User: The target is a YbjN domain-containing protein from Oscillatoriophycideae, possibly just one domain of it. The site mixes greasy and charged side chains on helices and nearby loops. How can a nanobody cover the greasy parts without stranding charges away from water?

Target: MAEAFDRLTIGMTEKILGYVSSSYKEIGNRTYVFVIDDVKVLLVNNGSSLQFRANFNGDHSLSKANEWNETKRFTRCYVESDGSIVLEADYSFDGGFTIENLVNFLEIFKVSLQTFCSEVL

Starting nanobody: QVKLQESGGGLVQPGGSLRLSCASSVPLSSIEIMGWYRQAPGKQRELVAGIVSERLISYADSVKGRFTISRDDAKNTVFLQMNSLTTEDTAVYYCNALVTADGDLESYWGQGTQVTVSS

Structure prediction before any mutation:
């Protein structure tokens, strides 16, 4: 049975990011910037949950964002007042997590991000 | 605590193939993530392929479709099948294991095996 954890440490985070990205940097308050396919992604750990967030400048379509949310699972997106668009996914540590579950969450976000870049951007 | 021994490197012509092996001193079921990294002269070490389970495998973009990572739990060994090699694949290849220790992850490295692709 795989070992379960109830907190994500800085050491765990850096080792996992080294597995999935060649480039990452801690920017304070348990937040990292890392790279997937030349896209910068934020990893935000608030102690009880983990968020991935990607932001894209430009003048993006509200209707495409709504269509994404209506038809895709696992992520959400929204257009900000300046026209930029954000793609986010969240993972709760409540009830514990395994390393495999956390890596799977990241892989799902990576695939979603790739699809997002081709269909929405 | 975890010892990793790479083998299978060598000299090969462009377009050729090599199969790397990484033998582990502990059962693979006790390791969270195993991976292959490489380091070319003057460059930083980079991930090549990683495996958590048969359904959760990651590859660097530069090797997708050419390299295949696999594992044999009975032999405590992870493999990297490298096909369609180019001179850009020349590097020292390292095996890495991530294991849990005291509520955190510890990283263990092998000593590396040289792969040289040259005509």
């Amino acid at each position: 049975m795989a070992e379960a954890f109830d907190r994500l440490t800085i050491g765990m985070t850096e080792k996992i990011l080294g597995y999935v990205s060649s480039s990452y940097k801690e920017i304070g308050n348990r937040t990292y910037v890392f790279v997937i396919d030349d896209v910068k992604v934020l990893l935000v750990n608030n102690g009880s949950s983990l968020q991935f967030r990607a932001n894209f400048n430009g003048d993006h379509s509200l209707s495409k964002a709504n269509e994404w949310n209506e038809t895709k699972r696992f992520t959400r997106c929204y257009v900000e007042s300046d026209g930029s668009i954000v793609l986010e996914a969240d993972y709760s540590f409540d009830g514990g997590f395994t390393i495999e579950n956390l890596v799977n969450f990241l892989e799902i976000f990576k695939v979603s991000l790739q699809t997002f870049c081709s269909e929405v951007l | 605590q975890v010892k990793l021994q790479e083998s299978g490197g060598g000299l090969v012509q462009p377009g050729g193939s090599l199969r790397l092996s990484c033998a582990s001193s502990v059962p693979l079921s006790s390791i969270e993530i195993m991976g292959w990294y490489r380091q070319a002269p003057g460059k930083q070490r980079e991930l090549v392929a990683g495996i958590v389970s048969e359904r959760l495998i990651s590859y660097a973009d530069s090797v997708k479709g050419r390299f295949t990572i696999s594992r044999d739990d009975a032999k405590n060994t992870v493999f990297l099948q490298m096909n369609s090699l180019t001179t850009e694949d020349t590097a020292v290849y390292y095996c890495n294991a991530l294991v849990t220790a005291d509520g955190d992850l510890e990283s263990y490295w092998g000593q590396g095996t040289q792969v040289t692709v040259s005509s």

Reply: It has to match shape and polarity locally, which each swap puts to the test. All structures and outcomes here are computed, so a mutant's standing reflects prediction and not measured affinity. Numbering runs sequentially along each chain, with no antibody scheme.

User: What does L56→N do in the nanobody's CDR2?

Reply: It scores below the start. Leucine lies against target V103, N104 and E107, and the mutant has no reliable docking. Asparagine may offer too little carbon surface to span that helical patch.

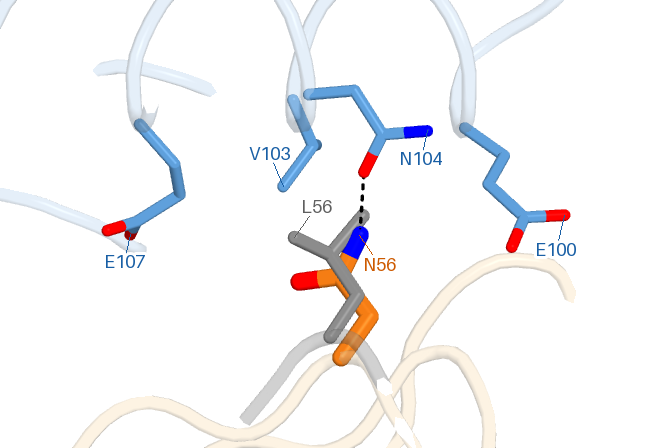
L56→N near target V103, N104 and E107, with the old side chain gray, the new one orange and target residues blue. These views use one predicted model apiece and draw its polar contacts as dashes; the discussion ignores those that don't recur across predictions.

User: And I33→E in CDR1?

Reply: That is a predicted loss. Isoleucine nestles against target Y19 and I99, probably a costly place to bury a charge, though the mutant's placement is uncertain.

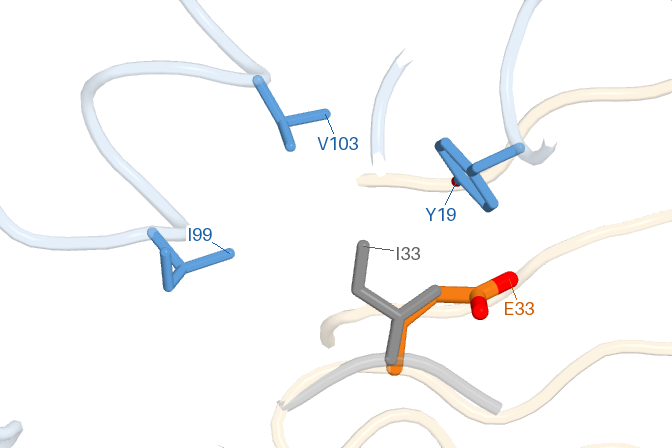
I33→E overlaid on the earlier pose, with target Y19 and I99.

User: How about D104→M in CDR3?

Reply: It is expected to hurt. Aspartate hydrogen-bonds to target T9 and the backbone of M12. Methionine is poorly equipped to replace those bonds, and no dependable pose emerges.

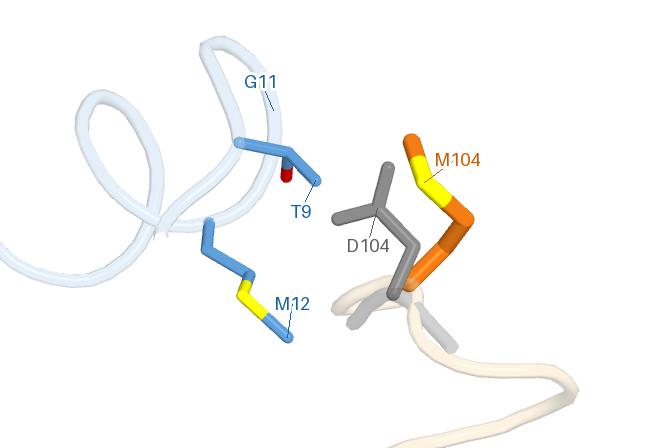
D104→M overlaid on the earlier pose, with target T9 and M12.

User: What if it stays polar, with D104→Q?

Reply: This also scores below the start, with its docking unresolved. Polarity alone seems insufficient: the bonds to target T9 and M12 may need aspartate's short reach or its charge.

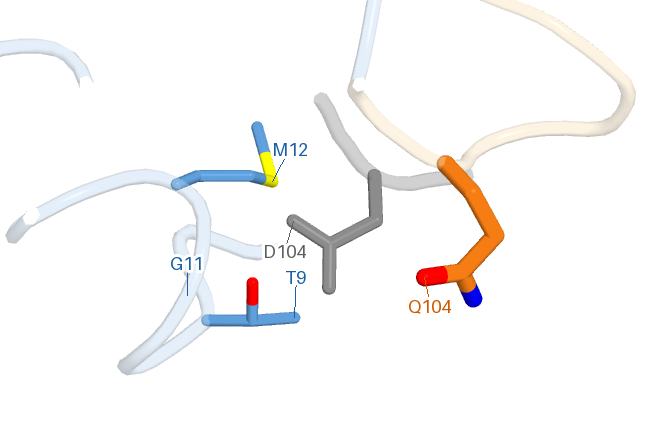
D104→Q beside target T9, G11 and M12.

User: What about S107→A in CDR3?

Reply: It is a predicted gain, and this mutant becomes the working design. Serine and alanine both only graze target K15, so the contacts don't explain the improvement.

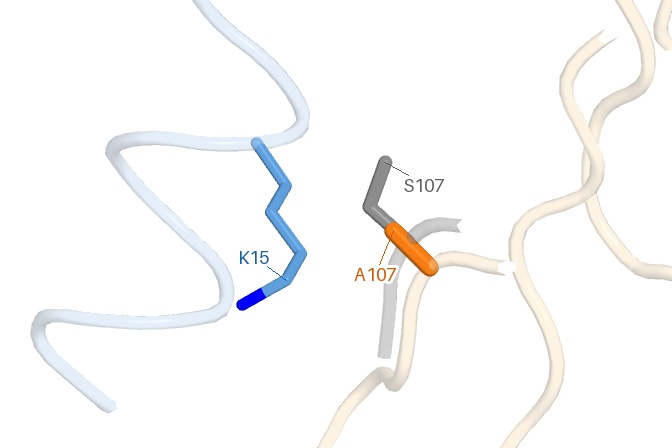
S107→A beside target K15.

User: How does I33→V fare on that background?

Reply: It is predicted to bind much more weakly. Valine is still greasy but one carbon smaller, and the complex becomes uncertain. Filling the space against target Y19 and I99 apparently takes more than hydrophobicity.

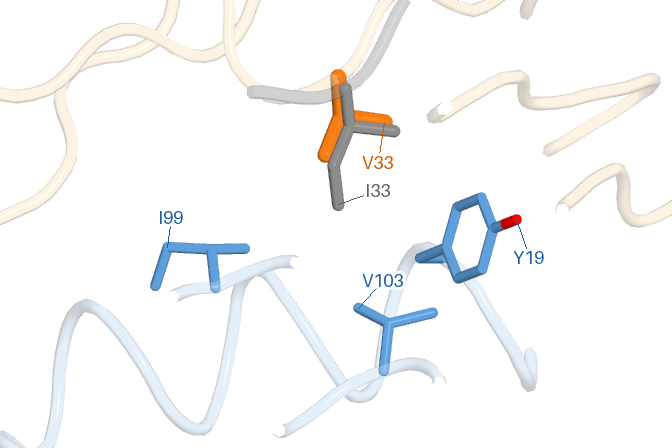
I33→V near target Y19, I99 and V103.

User: And E32→F, next door?

Reply: That brings a large predicted loss. Glutamate rests against target I99, which might seem to invite a hydrophobic partner. The ring may be too bulky, but without a trustworthy pose that is conjecture.

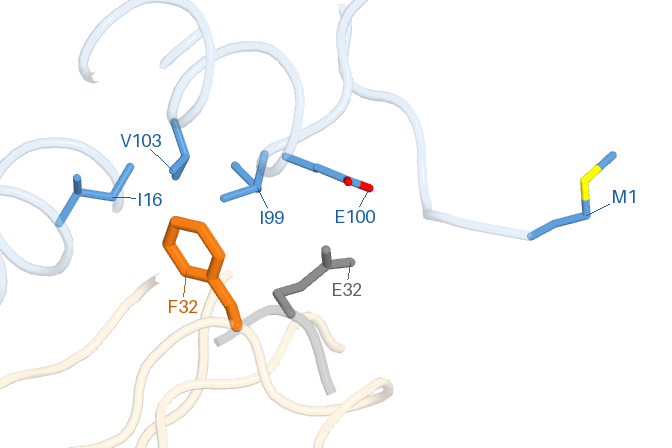
E32→F near target I16, I99 and E100.

User: What happens with L105→Y in CDR3?

Reply: It scores far below the working design. Leucine fits against target M12 and I99 while its backbone hydrogen-bonds to K15. Tyrosine yields no convincing complex, perhaps because a flat ring fits that space poorly.

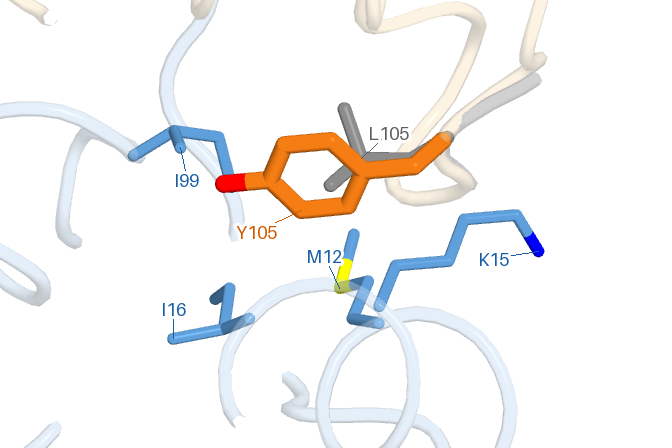
L105→Y overlaid on the earlier pose, with target M12, K15 and I99.

User: And S53→D in CDR2?

Reply: It is expected to hurt badly. Serine only brushes target E100 in the working design. Aspartate would bring a negative charge near that one, so repulsion is plausible, though its position is unresolved.

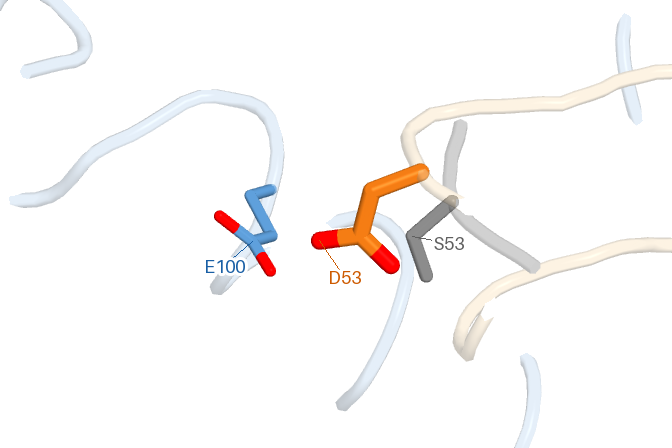
S53→D beside target E100.

User: What does L105→P do?

Reply: The predicted loss is large, and the docking is unreliable. Proline lacks a backbone NH and restricts the loop, so it could disturb both the bond to target K15 and leucine's packing on M12 and I99.

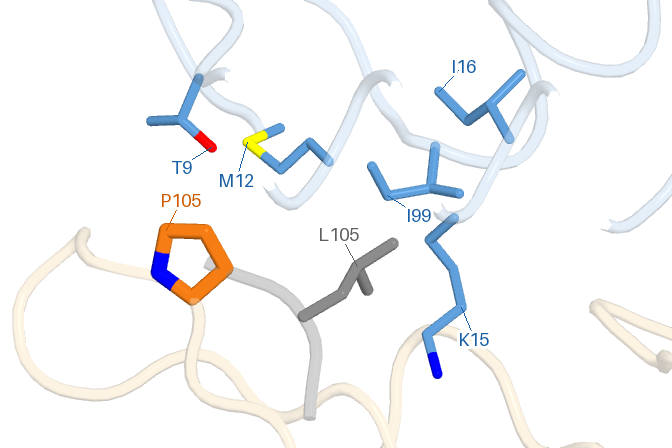
L105→P near target M12, K15 and I99.

User: How about L98→E in CDR3?

Reply: It scores below the working design. Leucine leans on target K15, where glutamate could in principle form a salt bridge, but no credible pose appears. Nonpolar contact with lysine's carbon chain may matter more.

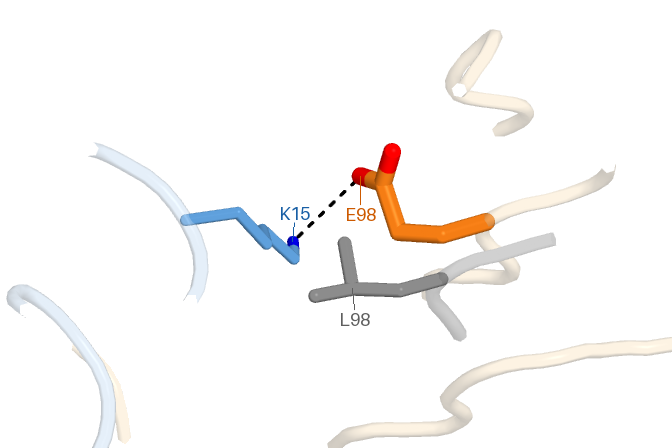
L98→E beside target K15.

User: And S58→R in CDR2?

Reply: It is predicted to bind much more tightly, and joins S107→A in the working design. Serine hardly reaches target Y19, E107 and K110. Arginine packs against Y19 and V20, hydrogen-bonds to the V20 backbone and forms a salt bridge with E107, while nanobody V52 gains contact with Y19. Together these seem to outweigh the nearby positive charge of target K110.

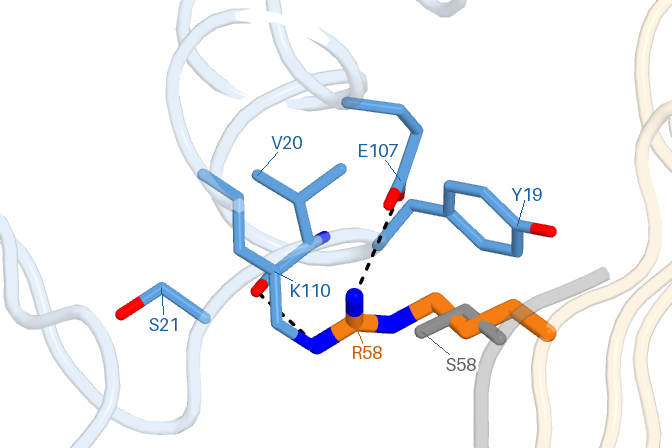
S58→R among target Y19, V20, E107 and K110.

User: What about L105→W?

Reply: It is expected to hurt greatly. The nanobody docks differently: leucine's contacts with target M12, K15 and I99 give way to tryptophan packing on Y24 and K25 and hydrogen-bonding to S23 and the Y24 backbone. The original niche probably cannot accommodate it.

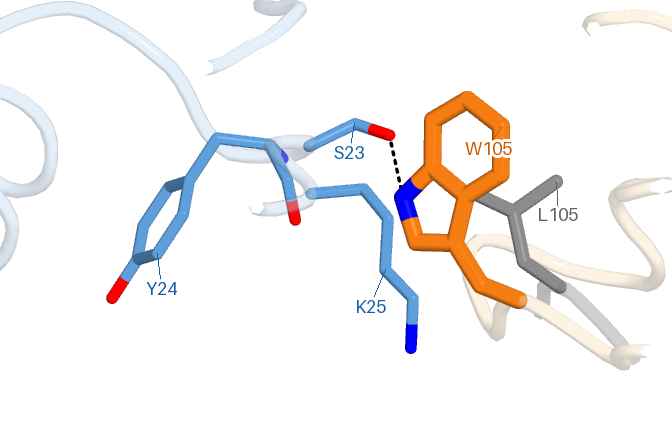
L105→W with the old binder overlaid on the new pose, near target S23, Y24 and K25.

User: And T100→G in CDR3?

Reply: That is a predicted loss. Threonine hydrogen-bonds to target E3 and sits against F5, whereas glycine scarcely meets either. Nanobody E32 picks up a bond to the E3 backbone but also nears its negative charge, and the rearrangement apparently fails to compensate.

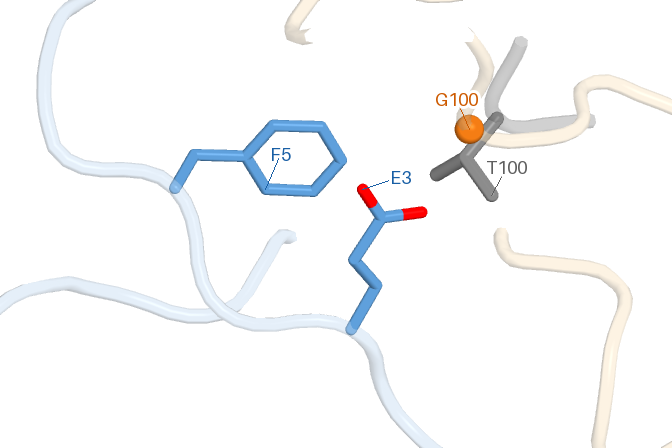
T100→G beside target E3 and F5.

User: How does L56→R compare?

Reply: It scores about level, so the working design keeps leucine. Arginine trades packing on target V103 and E107 for a hydrogen bond to N104, which it still lies against. Given asparagine's result, sufficient length may matter more here than being nonpolar.

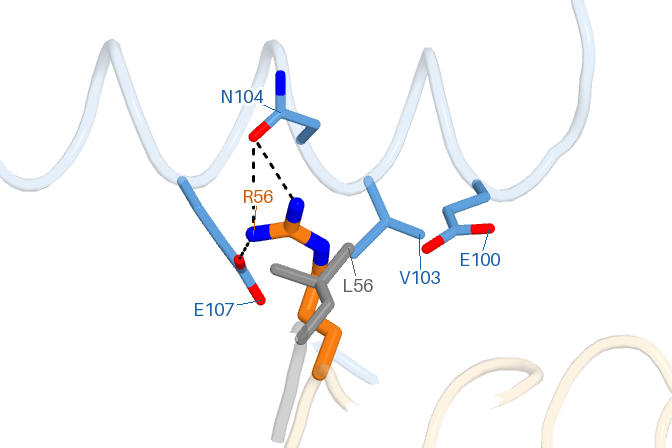
L56→R near target V103, N104 and E107.

User: What about R58→N?

Reply: It is predicted to bind far more weakly. Asparagine hydrogen-bonds to target K110 and the Y19 backbone, but gives up the E107 salt bridge, the V20 bond and the packing on Y19 and V20. Arginine's reach and charge look more valuable than relief from K110 repulsion.

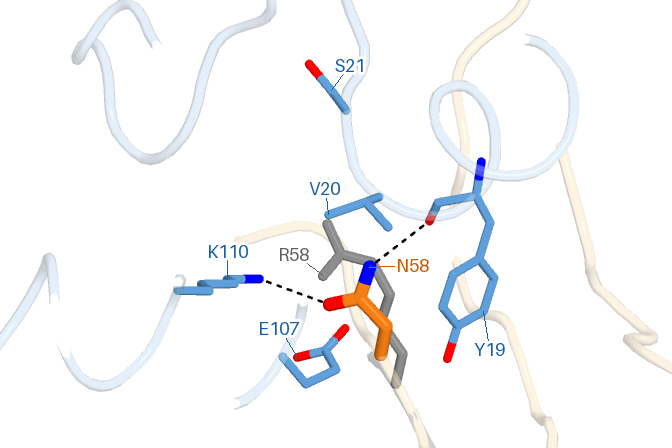
R58→N among target Y19, V20, E107 and K110.

User: And E32→N?

Reply: It is expected to help, and the working design takes it on. Both residues rest against target I99, so the contacts don't reveal why. Shedding a negative charge near target E3 may contribute, provided the replacement is compact, unlike phenylalanine.

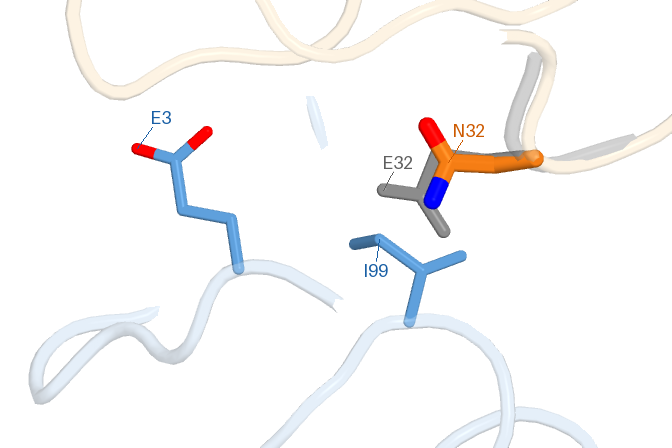
E32→N near target E3 and I99.

User: What does I51→P do in CDR2?

Reply: It scores far below the working design. Proline meets target Y19 more fully than isoleucine does, and nanobody G35, Y37 and R55 gain contacts. However, nanobody G50 loses its backbone bond to Y19, and V52 and S53 lose their hold on target E100, suggesting that proline distorts the start of CDR2.

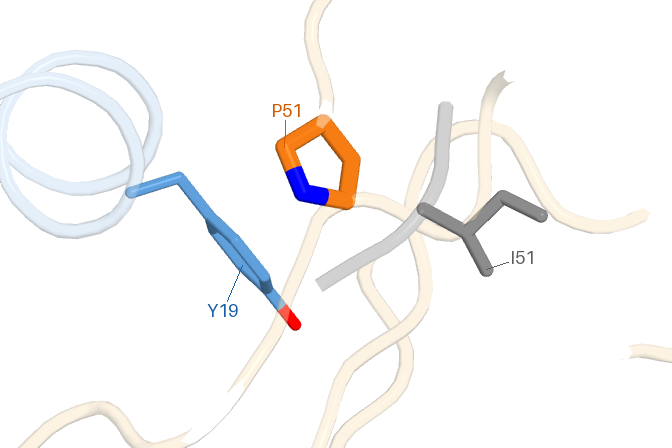
I51→P with the old binder overlaid on the new pose, beside target Y19.

User: And L105→H?

Reply: It gives a large predicted loss, with no well-defined complex. Like the other replacements here, histidine presumably cannot reproduce leucine's branched, nonpolar fit against target M12, K15 and I99.

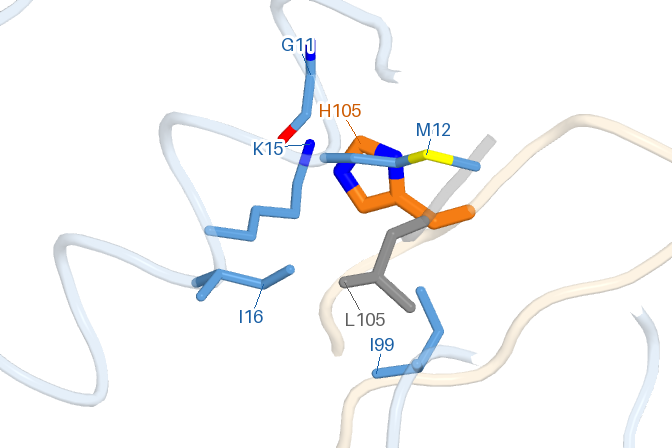
L105→H overlaid on the earlier pose, with target M12, K15 and I99.

User: Which design comes out best overall?

Reply: The one carrying E32→N/S58→R/S107→A. It scores far above the start and has a confidently predicted interface.

Final nanobody: QVKLQESGGGLVQPGGSLRLSCASSVPLSSINIMGWYRQAPGKQRELVAGIVSERLIRYADSVKGRFTISRDDAKNTVFLQMNSLTTEDTAVYYCNALVTADGDLEAYWGQGTQVTVSS

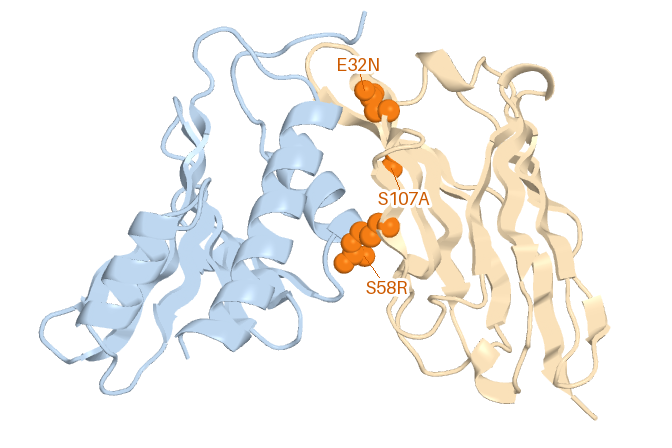
The whole final complex, with the target pale blue, the binder pale orange and the swapped side chains as orange spheres.

User: So what does this target want from a binder?

Reply: The predictions favor closely fitted aliphatic side chains on its greasy patches: nanobody I33 against target Y19 and I99, L105 against M12, K15 and I99, and L98 along K15. Nanobody position 56 seems to need some length, with leucine and arginine faring alike.

Around that core, they favor specific polar partners. Nanobody R58, the largest predicted gain, links target V20 and E107. Nanobody D104 bonds to target T9 and the M12 backbone, T100 to target E3, and S53 to target E100. Compact, neutral N32 and A107 are also preferred on the nanobody, for less clear reasons.

In the binder, the predictions argue against rings at 32 or 105, proline at 51 or 105, acids at 33, 53 or 98, longer neutral replacements for D104, and smaller side chains at 33, 56, 58 or 100.